# Tuning a minibinder against a thioredoxin family protein

The target is a thioredoxin family protein from Rhodospirillales, possibly a single domain of it. The binder is a helical miniprotein of 63 residues.

Target sequence: MRRLAIILALLPCLAAQAAWADELVMFERSGCSWCERWHREVGQAYPNSSESAQAPLRVVSLDRARPGDLKNLGPIRFTPTFVVIACGQEKGRITGYPGAMHFWGLLDSLLERPAAC

Starting binder: FEYIIMLMQKAKESGSKEDYEMAKNFINKHLTPKGKEVLKEHLKQFEKTAPEDYKFFIKVVNA

Backbone model:
């Protein structure tokens, strides 16, 4: 009597845990020269980056009413201000634009933080 | 793309391995493969106006 050992190959479920996408919100204001500098130095690279795959950019003008989903953020006192949002909650922010090298480094550090969800 | 172009310009002007590797590593760290193709398309603006720069930039992006 041969016992057929059904090797249940438990293929480990490599269900890539679909992490909820983070979001990068850039708060800007008209006449902000550092906002304009970010757009020139980084703005075309960002949507083409691995960081943007994790955290798509949303540009929000402080000259208009804040979108409702962003009303729970703390005060935005300076432009540009960059907020990383995960699961509708702030993971951290970059106040001002420190130049491209430091911006990318700070952003990567924020993106590595675990999400509250 | 202005910062990435500045890194590549610095590498061309200095001729140093350090600056070349900085530009290459920055591009490979931050741009997706699709993002590199978008950058190469953007660099075509230099093909006629600055052909030696264009050739060097394409070399760095493909490195």
């Amino acid at each position: 009597m041969r016992r057929l050992a059904i090797i249940l190959a438990l293929l480990p479920c490599l269900a890539a845990q679909a992490a909820w996408a983070d979001e990068l919100v850039m708060f800007e204001r008209s006449g902000c020269s550092w906002c304009e500098r970010w757009h020139r130095e980084v703005g075309q690279a960002y949507p083409n980056s691995s960081e943007s795959a994790q955290a798509p950019l949303r540009v929000v003008s402080l000259d208009r009413a804040r979108p409702g989903d962003l009303k729970n953020l703390g005060p935005i006192r300076f432009t540009p201000t960059f907020v990383v949002i995960a699961c509708g909650q702030e993971k951290g922010r970059i106040t001002g634009y420190p130049g491209a090298m430091h911006f990318w480094g700070l952003l990567d550090s924020l993106l590595e933080r675990p999400a509250a969800c | 793309f202005e910062y990435i172009i500045m890194l590549m310009q610095k590498a061309k002007e200095s001729g140093s391995k350090e600056d070349y590797e900085m530009a290459k590593n920055f591009i490979n760290k931050h741009l997706t493969p699709k993002g590199k193709e978008v950058l190469k398309e953007h660099l075509k603006q230099f093909e006629k106006t600055a052909p030696e720069d264009y050739k060097f930039f394409i070399k760095v992006v493909n490195a």

The site on the target includes helical residues R40, E41, Q44, A45, S50, E51, A100, M101, W104 and D108, plus loop residues N48 and S49. All structures and effects on binding here are computed, and none has been tested experimentally.

Each step makes substitutions in the template, the best binder so far, and is compared with it.

## 1. What does E2K+Y3L+G35I do?

E2 forms a salt bridge with target R40, Y3 rests against target E41, A100 and M101, and G35 grazes target N48. Computed binding goes down sharply, and the template stays. No reliable pose emerges. Reversing a charge and removing an aromatic ring are both plausible causes.

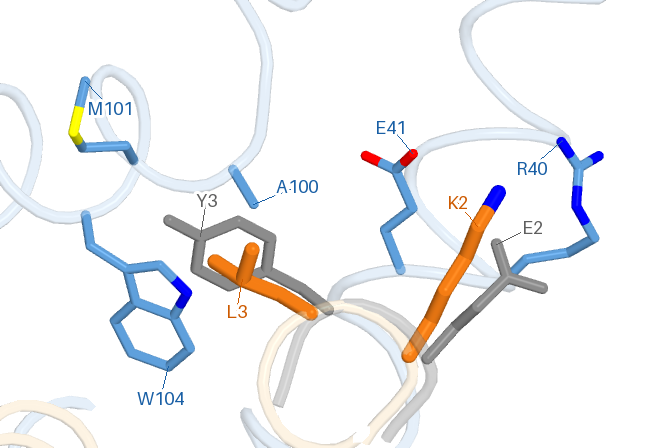
E2K and Y3L overlaid on the template near R40, E41, A100, M101 and W104, with old side chains gray, new ones orange and target residues blue. These views use one predicted model apiece and draw its polar contacts as dashes; the text counts only contacts that most of the models share.

## 2. How does L31I+V38N fare?

Loop residue L31 lies against target A45 and N48, and V38, in helix 3, also meets N48. The modelled interaction gets stronger, so this becomes the template. I31 makes only light contact, but N38 hydrogen-bonds to target N48, and binder F1 now reaches that residue too. Pairing two amides may explain the gain, though neither substitution is tested alone.

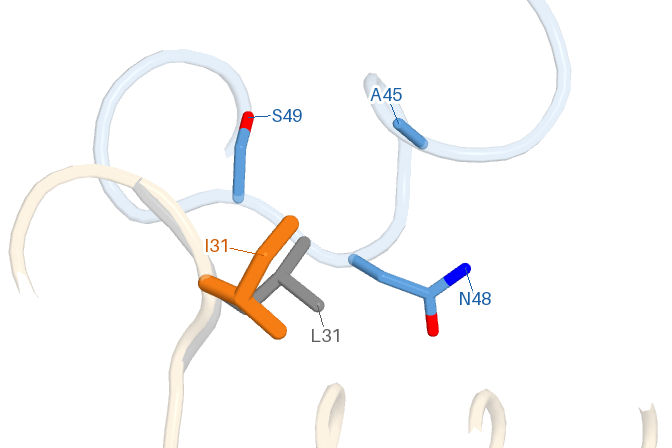
L31I beside target A45, N48 and S49.

## 3. What happens with I4L+G35S?

I4, in helix 1, brushes target A45, while G35, in helix 3, brushes target N48. The pair is predicted to be very damaging and is dropped. The binder has no dependable placement. Such faint contacts explain little, although position 35 may lack room for a side chain.

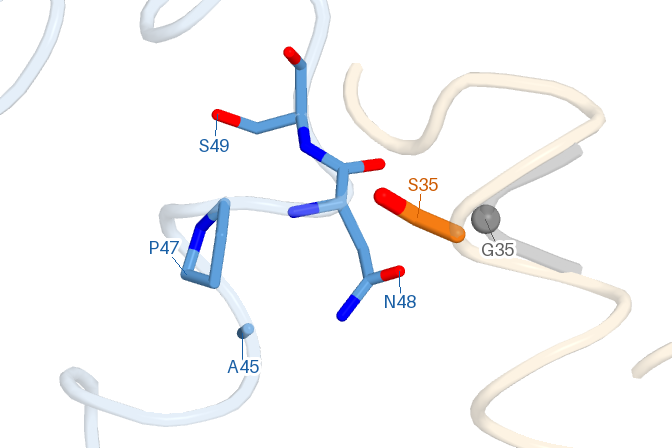
G35S overlaid on the template near target A45, P47, N48 and S49.

## 4. What comes of F1E+N38A?

F1 covers target Q44, A45 and N48, and N38 hydrogen-bonds to N48. This is expected to hurt badly, so the template is unchanged. The model finds no convincing arrangement. Glutamate lacks the ring's broad surface and alanine cannot make the side-chain hydrogen bond, so either loss could matter.

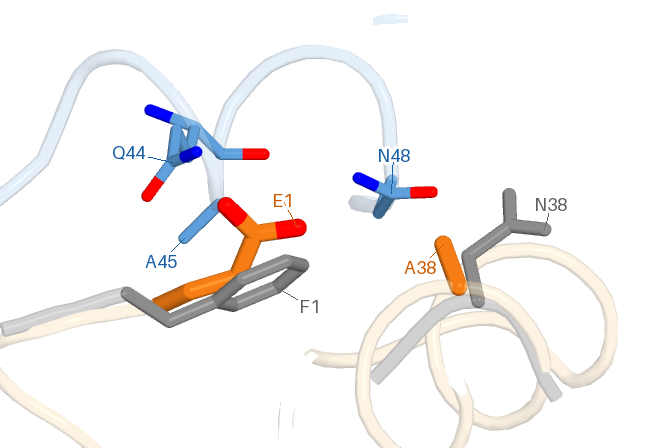
F1E and N38A overlaid on the template near target Q44, A45 and N48.

## 5. Where does M22N+N38T+H42L lead?

M22, in helix 2, has no lasting target contact, N38 bonds to target N48, and H42 skims target Q44. The modelled interaction gets much weaker, and the variant is set aside. Its pose is uncertain. Threonine may be too short to replace the amide, but the other substitutions could also be responsible.

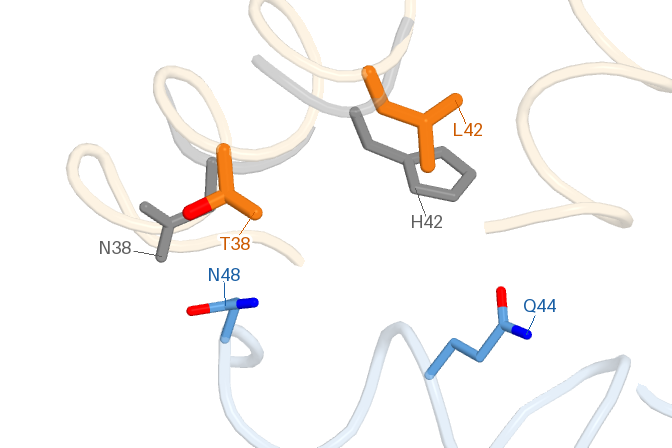
N38T and H42L with target Q44 and N48.

## 6. What is the effect of F1W+E2G+M22F?

F1 sits on target Q44, A45 and N48. E2 pairs with target R40 but is also near the like charge of target E41, and M22 has no stable partner. Computed binding goes up, and all three are carried forward.

W1 keeps the same partners, including a backbone hydrogen bond to Q44. G2 gives up the salt bridge but retains its backbone bond to R40. F22 lightly touches target M101, and binder N38 now also presses against N48. A larger ring and relief of charge repulsion may both contribute, but their shares are unknown.

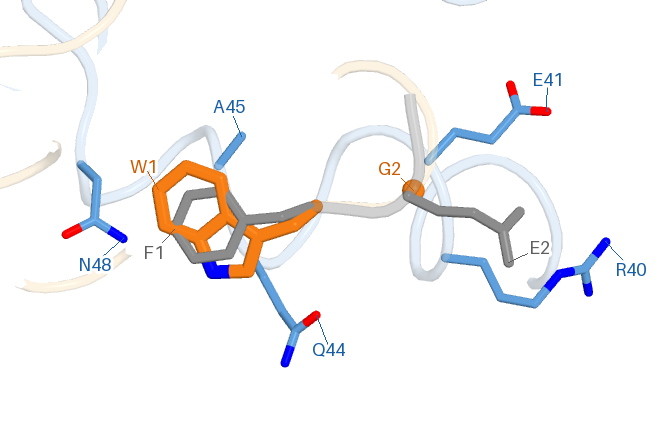
F1W and E2G with target R40, E41, Q44, A45 and N48.

## 7. How does I4E+F26M turn out?

I4 just reaches target A45, and F26, in helix 2, leans on target W104. Together they are expected to hurt greatly and are not kept. No trustworthy pose results. Methionine loses the ring-to-ring contact, and a charge at position 4 may disturb the binder's own packing.

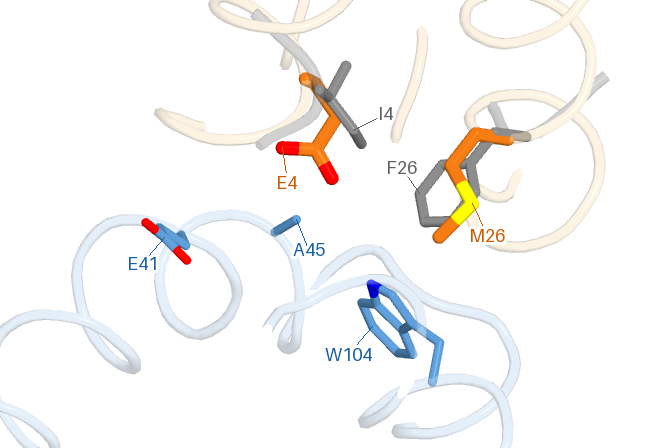
I4E and F26M with target E41, A45 and W104.

## 8. What does L39F do?

L39, in helix 3, makes no consistent target contact. The substitution is predicted to be tolerated, with about the same binding, and the template stands. F39 finds no partner either, which probably explains the indifference, although binder N38 loses some packing against target N48.

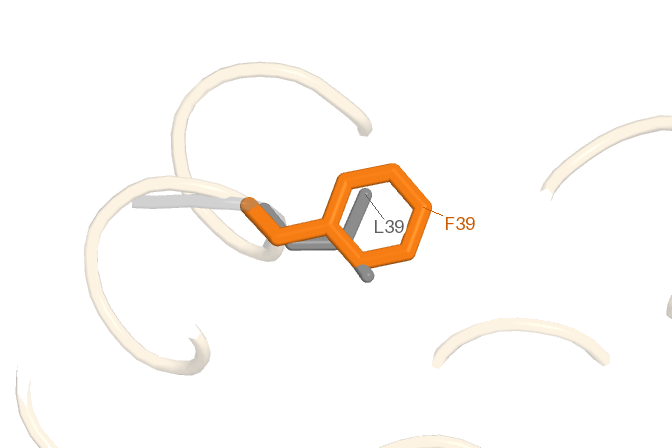
L39F, with no target residue near enough to draw.

## 9. What follows from I4W+F22E+F26I?

I4 and F22 graze target A45 and M101 respectively, while F26 rests on target W104. Computed binding falls steeply, and the template remains. The binder cannot be placed with confidence. Added bulk, a new charge and the lost ring at position 26 are all possible causes.

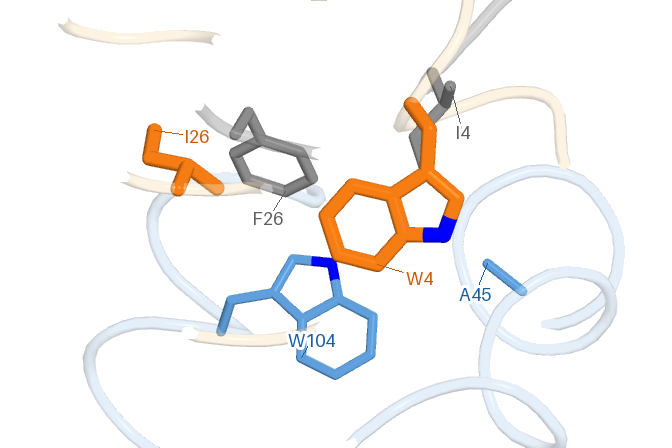
I4W and F26I near target A45 and W104.

## 10. How does G2N fare?

G2 holds target R40 through a backbone-to-backbone hydrogen bond. The modelled interaction is essentially unchanged, so glycine stays. N2 keeps the bond and adds contact with R40 without evident benefit, suggesting that the backbone does the useful work here.

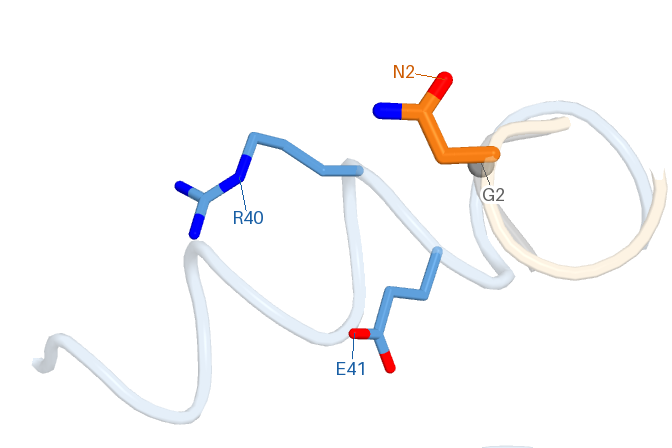
G2N beside target R40 and E41.

## 11. What happens with I4R+F26L?

I4 lies at the edge of target A45, and F26 meets target W104. The combination is predicted to be severely damaging and is discarded. Its placement is unreliable. Leucine may be a poor stand-in for the ring, but as in steps 7 and 9, position 4 changes too and could be the cause.

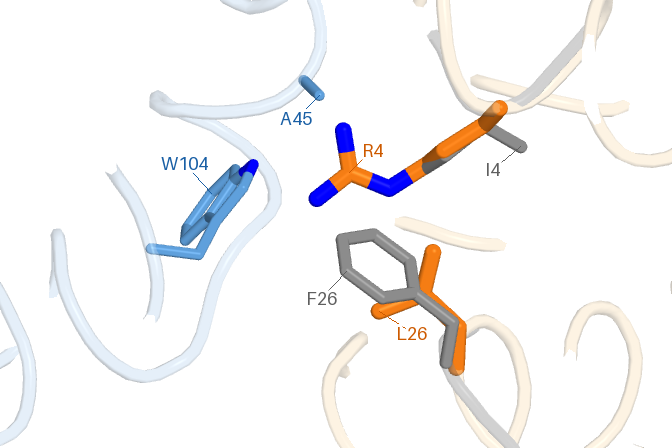
I4R and F26L overlaid on the template near target A45 and W104.

## 12. What comes of F26M+H30F+T32S?

F26 and H30 both contact target W104, and H30 hydrogen-bonds to target S50 and E51. T32 bonds to the target's N48 backbone and touches S49 and S50. The modelled interaction gets far weaker, leaving the template in place. No clear pose is found. Phenylalanine cannot bond to E51 as histidine does and serine offers less surface, so several losses may add up.

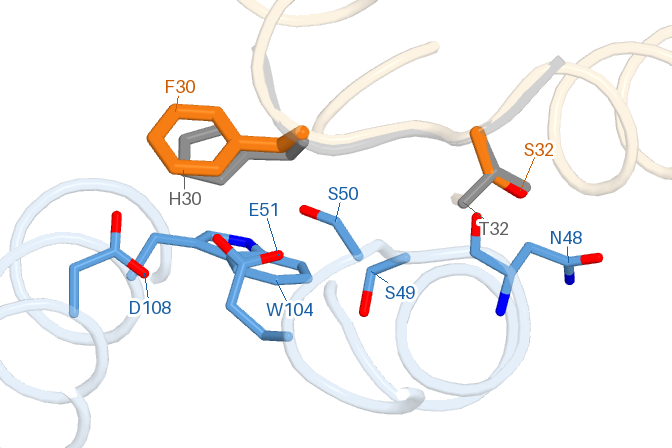
H30F and T32S overlaid on the template near target N48, S49, S50, E51, W104 and D108.

## 13. What is the effect of Q9K?

Q9, in helix 1, has no persistent contact with the target. The substitution is predicted to be advantageous and joins the template. K9 has no steady partner either, so the contacts do not explain the gain.

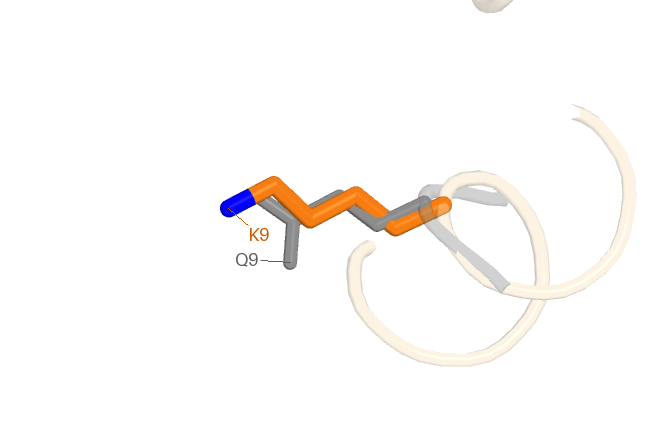
Q9K, with no target residue close enough to show.

## 14. Where does W1N lead?

W1 spreads over target Q44, A45 and N48, and bonds to Q44 through the backbone. Computed binding goes down a long way, so tryptophan stays. The pose becomes uncertain. This single substitution suggests that position 1 needs a broad surface that a small polar side chain cannot supply.

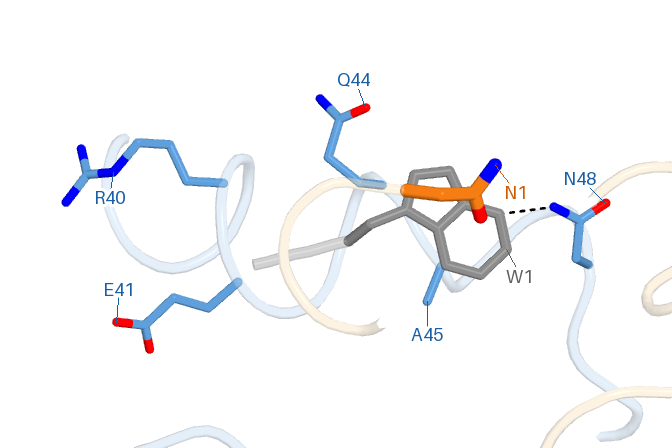
W1N with target R40, E41, Q44, A45 and N48.

## 15. How does I31P turn out?

In the current template, I31 sits against target S49. Proline is expected to hurt substantially and is not adopted. P31 only skims target N48 and S49. Its rigid backbone may distort the loop between binder H30 and T32, both of which hydrogen-bond to the target.

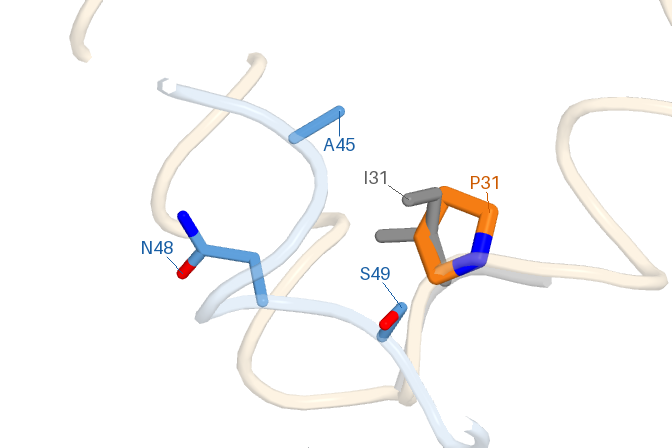
I31P beside target A45, N48 and S49.

## 16. What does W1L+F22M+I31L do?

W1 covers target Q44, A45 and N48, F22 brushes target M101, and I31 meets target S49. The modelled interaction gets much weaker, and the template holds. No credible pose emerges. M22 and L31 were both in the starting binder, which casts suspicion on losing the ring at position 1, though this step does not isolate it.

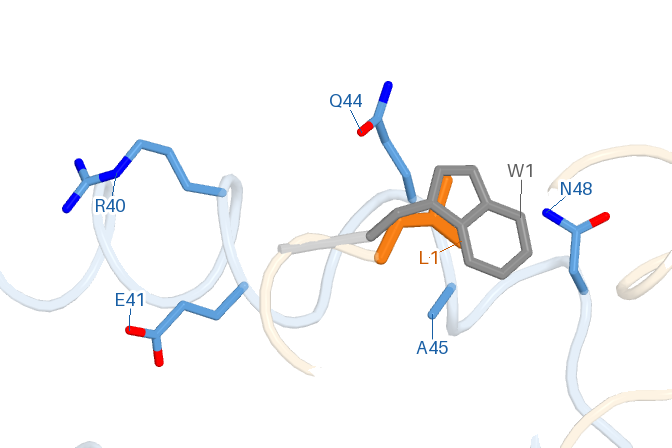
W1L overlaid on the template near target R40, E41, Q44, A45 and N48.

## Which design comes out best?

The template from step 13 does, carrying F1W+E2G+Q9K+M22F+L31I+V38N. Its predicted binding is far better than the starting binder's, and its interface is modelled with confidence.

Final binder: WGYIIMLMKKAKESGSKEDYEFAKNFINKHITPKGKENLKEHLKQFEKTAPEDYKFFIKVVNA

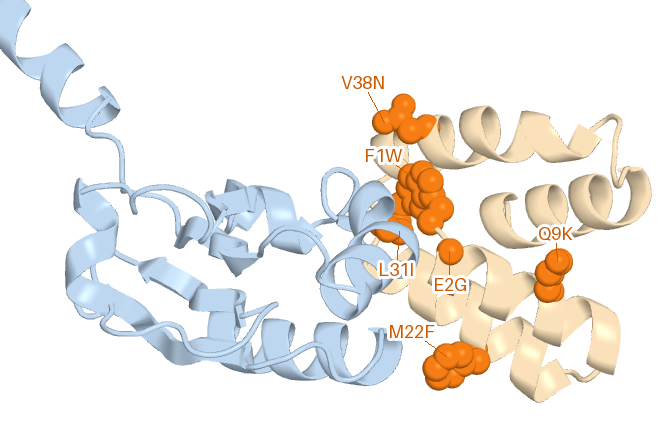
The whole final complex, with the target pale blue, the binder pale orange and side chains that differ from the start as orange spheres.

## What does this target want from a binder?

The predictions favor a large aromatic at binder position 1, lying over target Q44, A45 and N48. Position 2 bonds to the target's backbone, and glycine or asparagine serves about equally. At position 31 they favor isoleucine over proline, and lysine at 9 is favored for unclear reasons.

The rest of the modelled interface pairs binder Y3 with target E41, A100 and M101, and binder F26 and H30 with target W104. Polar side chains supply hydrogen bonds: binder H30 to target E51, and binder T32 and N38 to target N48. These choices are less certain, since those positions change only alongside others.

The clearest things to avoid, by these predictions, are asparagine at position 1 and proline at 31. Replacing binder I4, F26 or G35 also looks risky, because every combination that does so sharply lowers computed binding.